Sequence changes in a 64-residue minibinder against a NucA/NucB nuclease domain

The target was a NucA/NucB deoxyribonuclease domain-containing protein from Flavobacterium; the sequence used may be one domain of a longer protein. Enzymes of this family cut DNA.

Target sequence: SQDPIRLLGGNPNLYAYVKNTNAWIDIFGLDCKVKVTAGDGVTHDIVATIKKSDFPETAQHIEDAIKKGHPDIVTVDRLNAAAQRTKSLKGIPTKKGFDRDEWPMAMFKEGGSGASVRYINPSDNRGAGSAVGSALSDYPNDTRVLIKIID

The binder was a small helical protein, and every mutation below was made in it.

Starting binder sequence: QPELPDAEIMARVRARVARAYSLGLKTFEERYERIKILMKPLPGLTDAELRRFVEEADAEEAAQ

A model of the two together, with the target as the first chain:
């Protein structure tokens, strides 16, 4: 839903480091805020952990959505992301000063129609989207991701 | 992440091999390359060690 970290020229150093990172290191002064660890292989392939202090509004939205029955295990699907975003935001107007945050995000198979949508601070939303996208960039479609929110 | 004992590594590899078959990946190399990406966050495991685990699990799965 949000722009990735802005990249310099054709082979940006940040992109190269994203390929090698566990999402904890950023040599251009951007903190890597989403940590990826190995999953159990049975229900999820990896765990992506988000700290509430890094993205308070996005993290709270995800946590609230999960409590209401939305999934915490999501499946990467970059092929349908634009169509999923259209479905999730249908009938939900833009609001000046806010972004429409979605859980599950449109980049996941579980997004789209019926996703939880919340108006949140654009900086929070775009930062979280960029951090999640960067952390997952090396993983192929059909990767199952357990999303964990920690304090 | 702490290092895992071989039995736990093998259990996680078996699960991923089963998934790779269910996704229709036809060759050992295709299954192995996907598993290598997915298990990259697991510390203390060289590519050679991982390949040996995957070879064993893949042979087990193929025999079923």
């Amino acid at each position: 839903s949000q722009d990735p970290i802005r990249l310099l020229g054709g082979n940006p150093n940040l992109y190269a480091y994203v390929k090698n990172t566990n999402a904890w290191i950023d040599i251009f002064g951007l903190d890597c805020k989403v940590k990826v660890t190995a999953g159990d292989g049975v229900t999820h392939d990896i765990v992506a952990t988000i700290k509430k202090s890094d993205f308070p509004e996005t993290a709270q939205h995800i946590e609230d959505a999960i409590k209401k029955g939305h999934p915490d295990i999501v499946t990467v699907d970059r092929l349908n992301a634009a169509a999923q975003r259209t479905k999730s935001l249908k009938g939900i107007p833009t609001k000046k000063g806010f972004d429409r945050d979605e859980w599950p995000m449109a980049m996941f198979k579980e997004g789209g129609s019926g996703a939880s949508v919340r108006y949140i601070n654009p900086s929070d939303n775009r930062g979280a989207g960029s951090a999640v996208g960067s952390a997952l960039s090396d993983y192929p479609n059909d990767t199952r991701v357990l999303i964990k929110i920690i304090d | 992440q702490p290092e895992l004992p071989d039995a736990e590594i093998m259990a996680r590899v078996r699960a991923r091999v089963a998934r790779a078959y269910s996704l229709g990946l036809k060759t050992f190399e295709e299954r192995y390359e996907r598993i290598k990406i997915l298990m990259k966050p697991l510390p203390g495991l060289t590519d050679a060690e991982l390949r040996r685990f995957v070879e064993e699990a893949d042979a087990e799965e193929a025999a079923q």

The site on the target combined two stretches of chain. The first ran from V36 to I46 and offered small or greasy residues (V36, A38, V42), exposed backbone around G39 and G41, and the acidic D45. The second ran from D138 to R144 and offered acidic D138 and D142, the ring of Y139, more open backbone and the basic R144. In the starting model, binder helix 1 lay against both stretches through R12, A15, R16, R19 and L23. Helix 2 contributed R34, I37, L38 and K40, and the loop after it contributed P41 and L42. All structures and binding outcomes reported here were computed, and none was measured in a laboratory.

Trial 1 tested K40->S, near the end of helix 2. Given this mutation, the model would expect diminished binding. In the parent sequence, K40 formed a salt bridge with target D138. Serine is short and uncharged, so the likely cost was that ionic pair, although the mutant's own placement was not predicted with confidence. The parent sequence was kept.

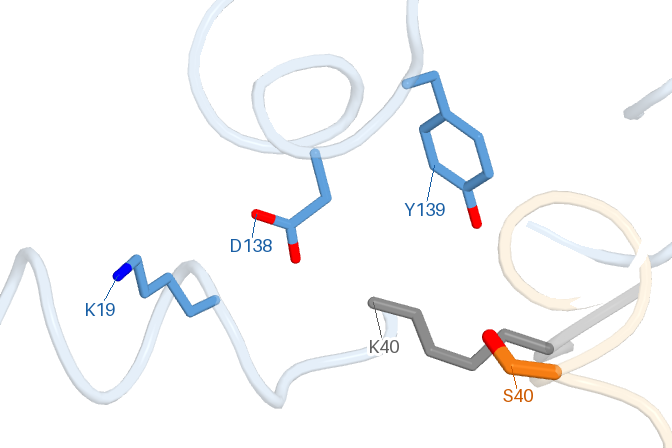
Close-up of K40->S laid onto the earlier pose, with the old side chain gray, the new one orange, and target residues K19, D138 and Y139 blue. Only one of the repeated predictions is pictured each time, with dashes for its possible hydrogen bonds; only those that persist from model to model count as bonds in the text.

Trial 2 tested R34->Y, in helix 2. Honestly, the R34->Y mutant looked like a predicted step backward. The R34 side chain had hydrogen-bonded to the target backbone at N141 and D142. Tyrosine is polar at its tip but carries no positive charge, which may suit this acidic stretch less well. No reliable arrangement emerged for the mutant, so its new contacts are unknown.

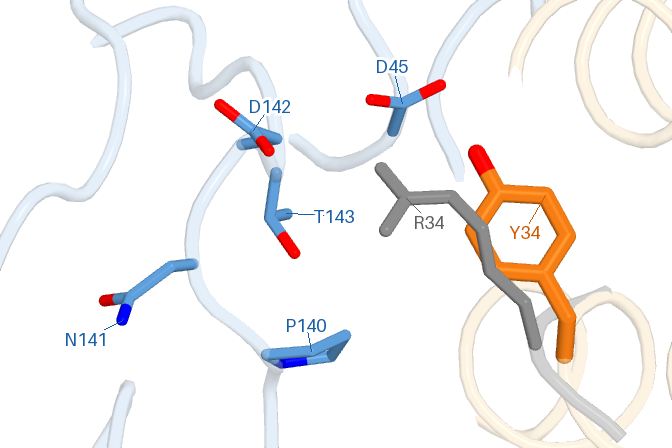
Close-up of R34->Y with target residues D45, P140, N141, D142 and T143.

Trial 3 tested L42->P, in the loop after helix 2. Following this mutation, the modelled complex with the target was less stable. L42 had rested against target A38, a small nonpolar contact. Proline is also nonpolar but smaller and more rigid, so a poorer fit is a reasonable inference. The model gave no trustworthy view of the mutant interface.

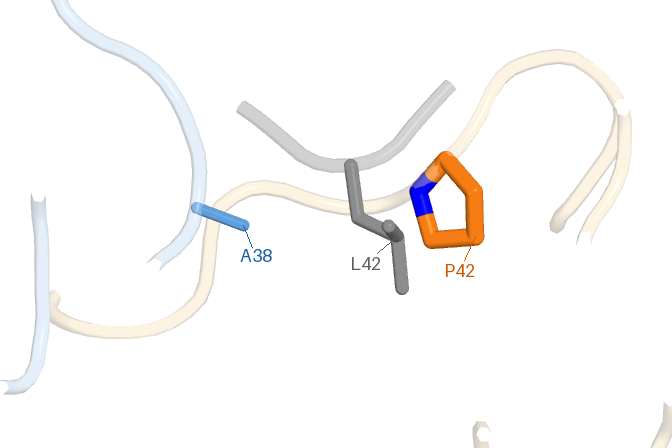
Close-up of L42->P laid onto the earlier pose, with target residue A38.

Trial 4 combined R34->N + I37->M + L38->H, all in helix 2. Given these three mutations, the model would expect diminished binding. R34 had bonded to the backbone of N141 and D142, I37 had covered Y139, and L38 had sat against D45 and T143. Histidine is more polar than leucine and asparagine lacks arginine's charge, so either could have contributed. The trial cannot separate them, and the mutant pose was uncertain.

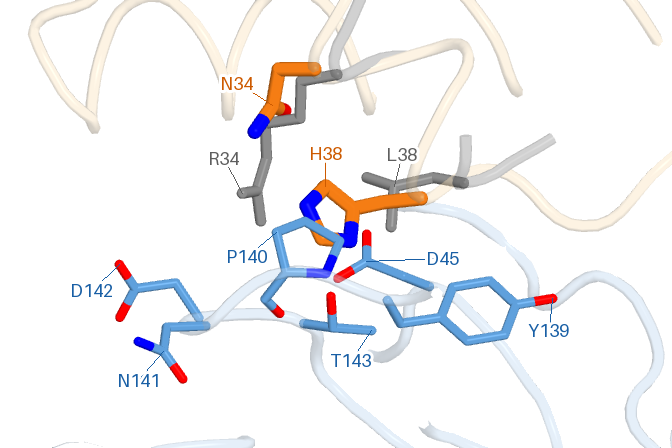
Close-up of L38->H and R34->N laid onto the earlier pose, with target residues D45, Y139, P140, N141, D142 and T143.

Trial 5 combined R12->D + R16->E + R19->K, along helix 1. Honestly, this triple mutant looked like a predicted step backward. R12 and R16 had both hydrogen-bonded to the backbone of G39, with R16 also reaching that of D45, while R19 had bonded to the backbone of D142 and lain along R144. Two acidic side chains facing a site that contains D40 and D45 would be expected to meet repulsion. The share owed to each mutation is unknown, as is the mutant's exact placement.

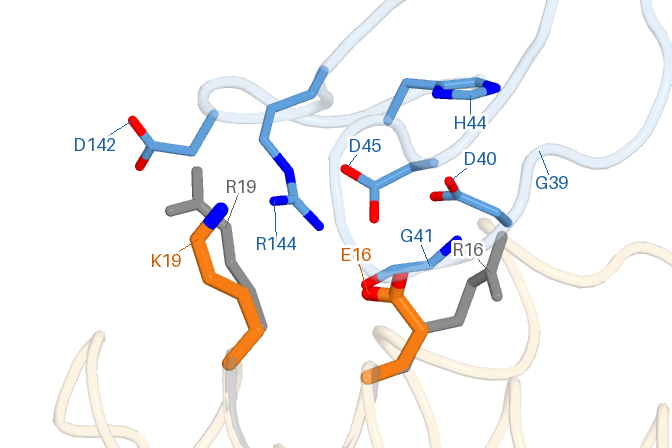
Close-up of R16->E and R19->K laid onto the earlier pose, with target residues G39, D40, G41, H44, D45, D142 and R144.

Trial 6 combined Q1->Y + R16->T + K40->L. Following these mutations, the modelled complex was less stable. Q1, at the binder's start, had no lasting contact with the target. R16 had held the backbone of G39 and D45, and K40 had paired with D138. Both of the latter lost their positive charge, a plausible handicap beside acidic residues, but the model did not settle on a dependable pose and the effects remain mixed together.

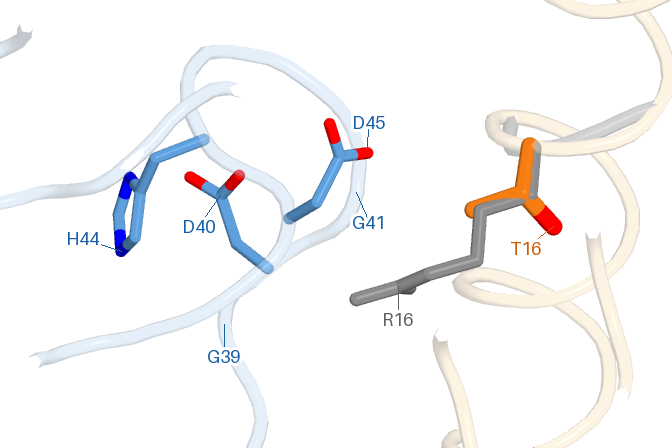
Close-up of R16->T laid onto the earlier pose, with target residues G39, D40, G41, H44 and D45.

Trial 7 returned to position 40 with K40->E. Given this mutation, the model would expect diminished binding. The lysine that had paired with D138 became a glutamate, placing negative charge near negative charge. Repulsion is the simplest inference, though the mutant interface could not be read with confidence.

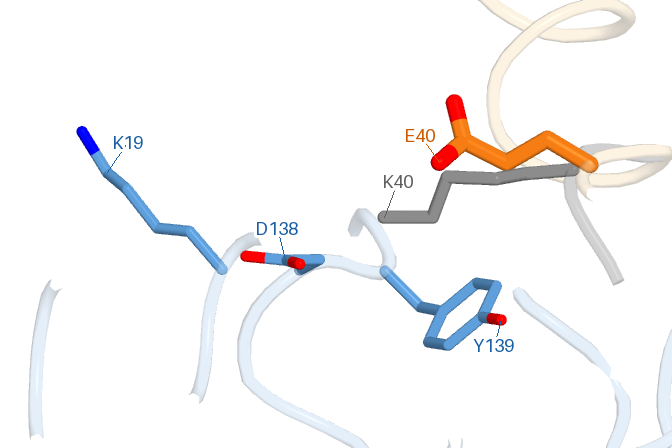
Close-up of K40->E laid onto the earlier pose, with target residues K19, D138 and Y139.

Trial 8 tested S22->E, late in helix 1. Honestly, the S22->E mutant looked like a predicted improvement. Neither the serine nor the glutamate held a steady contact with the target, and the R19 hydrogen bond to the backbone of D142 was absent from the new model. The listed contacts therefore do not explain the gain. S22->E was carried forward into the parent sequence.

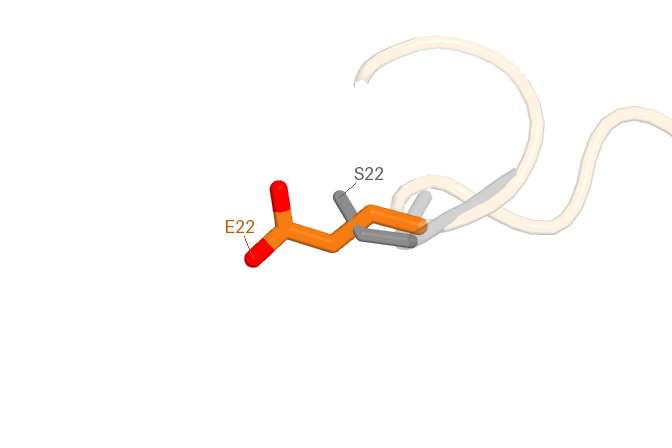
Close-up of S22->E, where no target residue lies close enough to be drawn.

Trial 9 combined R12->E + L38->K + P41->S. Following these mutations, the modelled complex was far less stable. R12 had bonded to the backbone of G39, L38 had packed against D45 and T143, and P41 had covered T37 and A38. The set replaced a basic residue with an acidic one and two nonpolar residues with polar ones, which probably suited the site poorly. No single mutation can be blamed, and the pose was unclear.

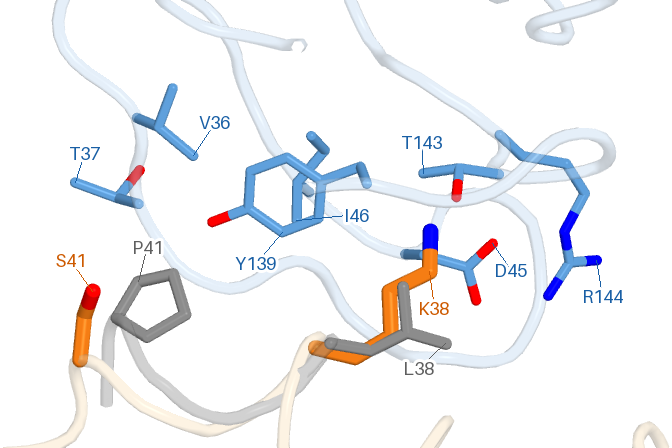
Close-up of L38->K and P41->S laid onto the earlier pose, with target residues V36, T37, D45, I46, Y139, T143 and R144.

Trial 10 tested L42->A. Given this mutation, the model would expect diminished binding. Here the mutant contact could be seen: alanine only grazed A38, where leucine had pressed against it. The smaller side chain likely left less nonpolar surface buried.

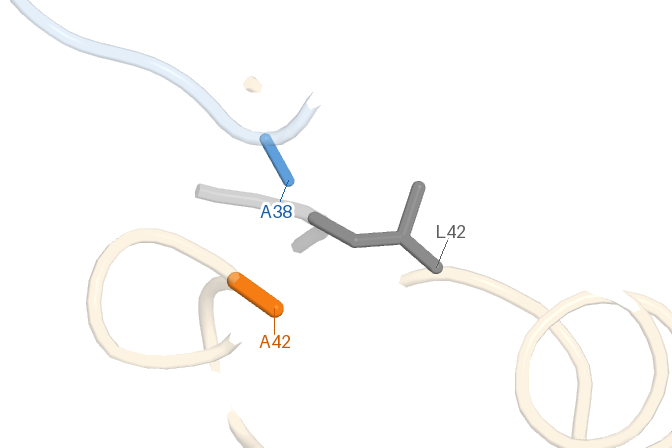
Close-up of L42->A with target residue A38.

Trial 11 combined A11->K + L25->G + P41->K. Honestly, this mutant looked like a large predicted step backward. A11 and L25 had no steady target contact, whereas P41 had lain against T37 and A38. A charged lysine is a doubtful replacement for proline on that patch, but flexible glycine at position 25 may also have mattered. The model offered no firm pose to decide between them.

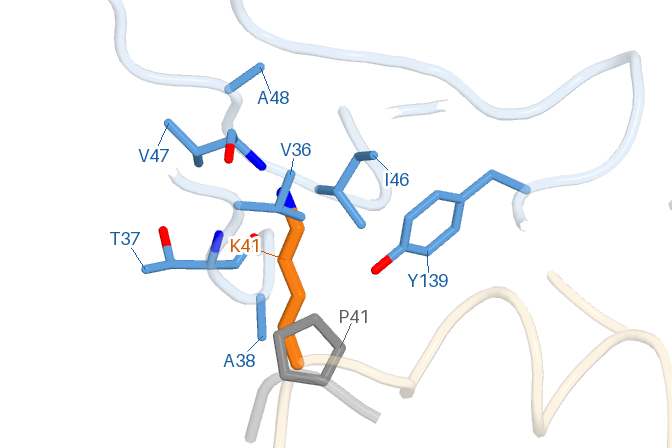
Close-up of P41->K laid onto the earlier pose, with target residues V36, T37, A38, I46, V47, A48 and Y139.

Trial 12 combined R19->L + L23->F + R34->I. Following these mutations, the modelled complex was far less stable. R19 had lain along R144, L23 had touched D142, and R34 had bonded to the backbone of N141 and D142. Two arginines became greasy side chains, so lost polar and ionic interactions are a likely part of the cost. The individual effects were not isolated, and the new arrangement was not resolved.

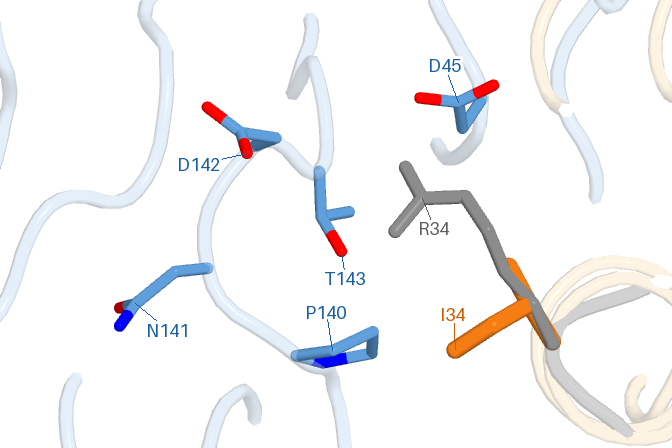
Close-up of R34->I laid onto the earlier pose, with target residues D45, P140, N141, D142 and T143.

Trial 13 combined R16->L + Y32->W + A48->E. Given these mutations, the model would expect greatly improved binding. L16 kept contact with G41 but gave up the arginine's hydrogen bonds to the backbone of G39 and D45. Elsewhere, R34 gained a salt bridge with D45, and R19 regained its bond to the backbone of D142. Removing one arginine near D45 may have favored its pairing with R34. W32 and E48 touched nothing steadily, and their shares are unknown. All three mutations joined S22->E in the parent sequence.

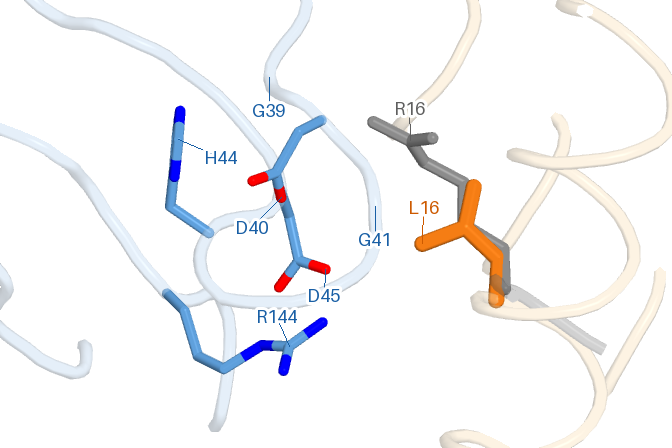
Close-up of R16->L with target residues G39, D40, G41, H44, D45 and R144.

Trial 14 combined L25->K + K26->D + R34->W. Honestly, this mutant looked like a large predicted step backward. W34 rested on P140, but the R34 salt bridge with D45 and its bonds to the backbone of N141 and D142 were gone. L16 also lost G41, and P41 lost V36, while R12 gained contact with G41. An aromatic ring could not replace the arginine's charge, though the two loop mutations, which made no steady contact, may have contributed.

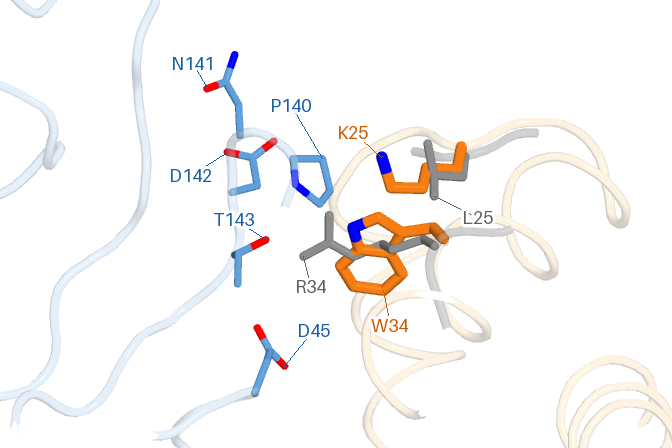
Close-up of R34->W and L25->K with target residues D45, P140, N141, D142 and T143.

Trial 15 tested L38->A alone. Following this mutation, the modelled complex was far less stable. L38 had packed against D45 and T143. Alanine is nonpolar too, so the probable loss was side-chain bulk, although the mutant pose was not dependable.

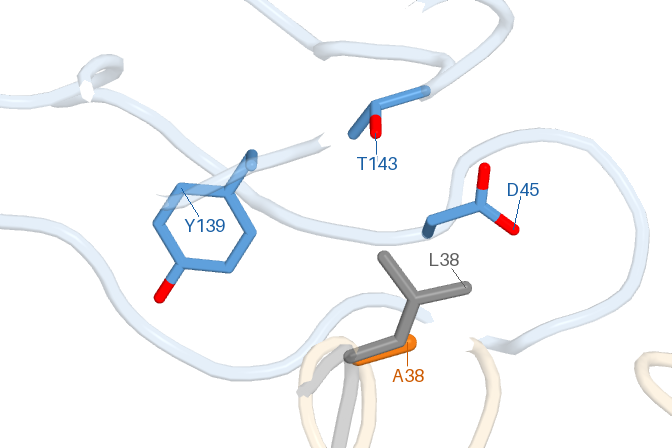
Close-up of L38->A laid onto the earlier pose, with target residues D45, Y139 and T143.

Trial 16 combined A11->K + L16->R + E61->A. Given these mutations, the model would expect greatly diminished binding. R16 recovered the hydrogen bonds to the backbone of G39 and D45 and still touched G41. However, R34 lost its salt bridge with D45, and R12 lost contact with D40. This again suggests that arginine at 16 competes with R34 near D45, but K11 and A61, neither in steady contact, were not tested separately.

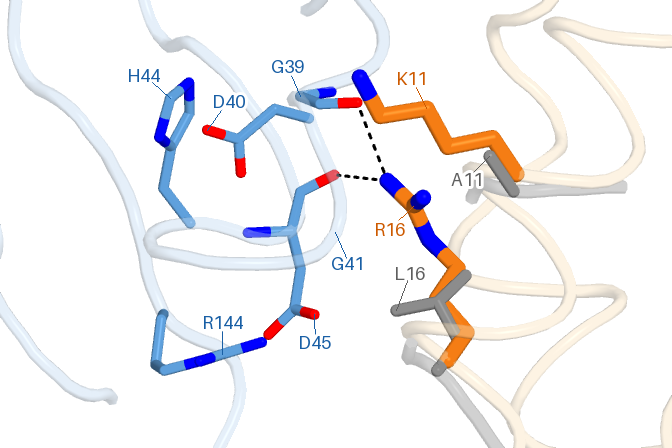
Close-up of L16->R and A11->K with target residues G39, D40, G41, H44, D45 and R144.

Trial 17 combined Q1->N + L16->H + R34->Y. Honestly, this mutant looked like a large predicted step backward. In the parent sequence, Q1 had touched T37 and bonded to the backbone of A38; N1 held nothing steadily. H16 moved from G41 to D45, and Y34 met P140 in place of the arginine's charged and polar contacts. R12, A15 and L38 also lost contacts. The broad loss fits the outcome, without identifying one cause.

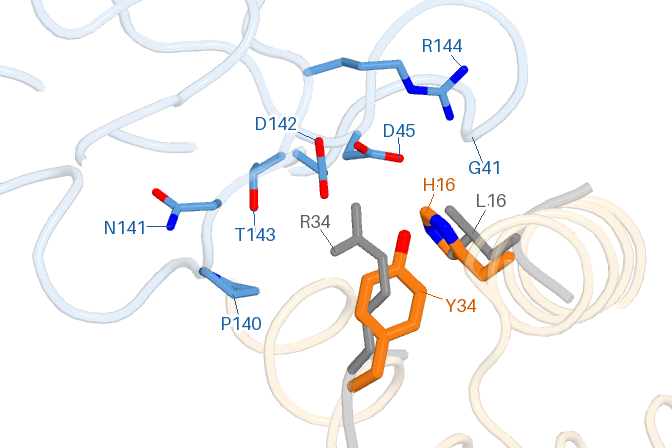
Close-up of R34->Y and L16->H with target residues G41, D45, P140, N141, D142, T143 and R144.

Trial 18 tested A15->E, in the middle of helix 1. Following this mutation, the modelled complex was far less stable. A15 had packed on G41 and V42; E15 kept only V42. Contacts from Q1 to T37, L16 to G41 and P41 to V36 also disappeared. A larger, charged side chain probably fitted poorly against this small, nonpolar surface.

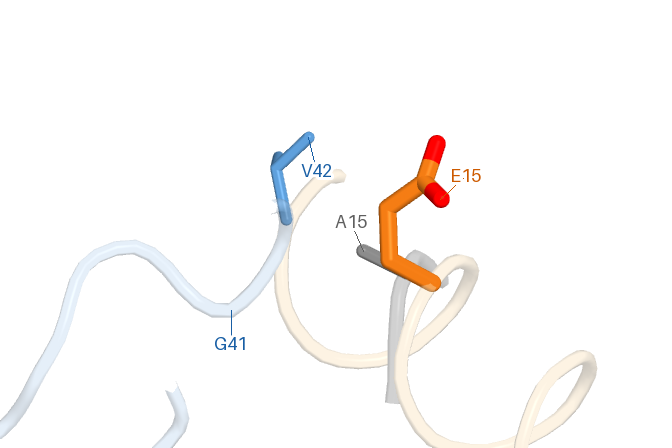
Close-up of A15->E with target residues G41 and V42.

The best design was therefore the parent sequence from trial 13, carrying R16->L, S22->E, Y32->W and A48->E. Its predicted binding was far better than that of the starting design, and its interface was modelled with confidence.

Final binder sequence: QPELPDAEIMARVRALVARAYELGLKTFEERWERIKILMKPLPGLTDEELRRFVEEADAEEAAQ

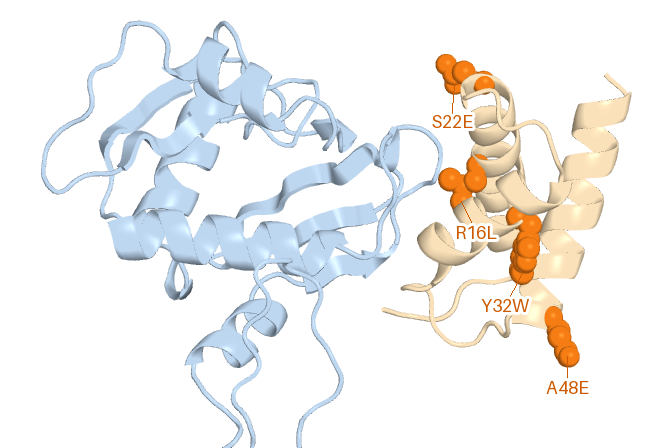
The whole final complex, with the target pale blue, the binder pale orange, and side chains that differ from the start shown as orange spheres.

Taken together, the predictions favor a binder that presents a few well-placed arginines within a mostly nonpolar surface. Position 34 carries the clearest polar role: arginine reaches D45 and the backbone of N141 and D142, and tyrosine alone was predicted to be worse. Asparagine, isoleucine and tryptophan also fared worse, but only alongside other mutations. R12 and R19 appear useful for the backbone of G39 and D142, though neither was tested alone. Position 16 seems to suit leucine, which leaves D45 to R34; that reading rests entirely on combined mutations.

Nonpolar side chains of the right size matter as well. Position 38 favors leucine over alanine against D45 and T143, position 42 favors leucine over alanine or proline against A38, and position 15 favors small alanine over glutamate beside G41 and V42. Proline at 41 appears to suit V36, T37 and A38, with less certainty because its replacements came in groups. Lysine at 40 was favored over serine and glutamate in the starting design, although its pairing with D138 is not among the final model's contacts. What to avoid is acidic charge facing the target's aspartates, bulk or charge at position 15, and trimmed leucines at 38 and 42. The gain from S22->E is a reminder that a mutation away from the interface can also change the prediction, for reasons the contacts do not show.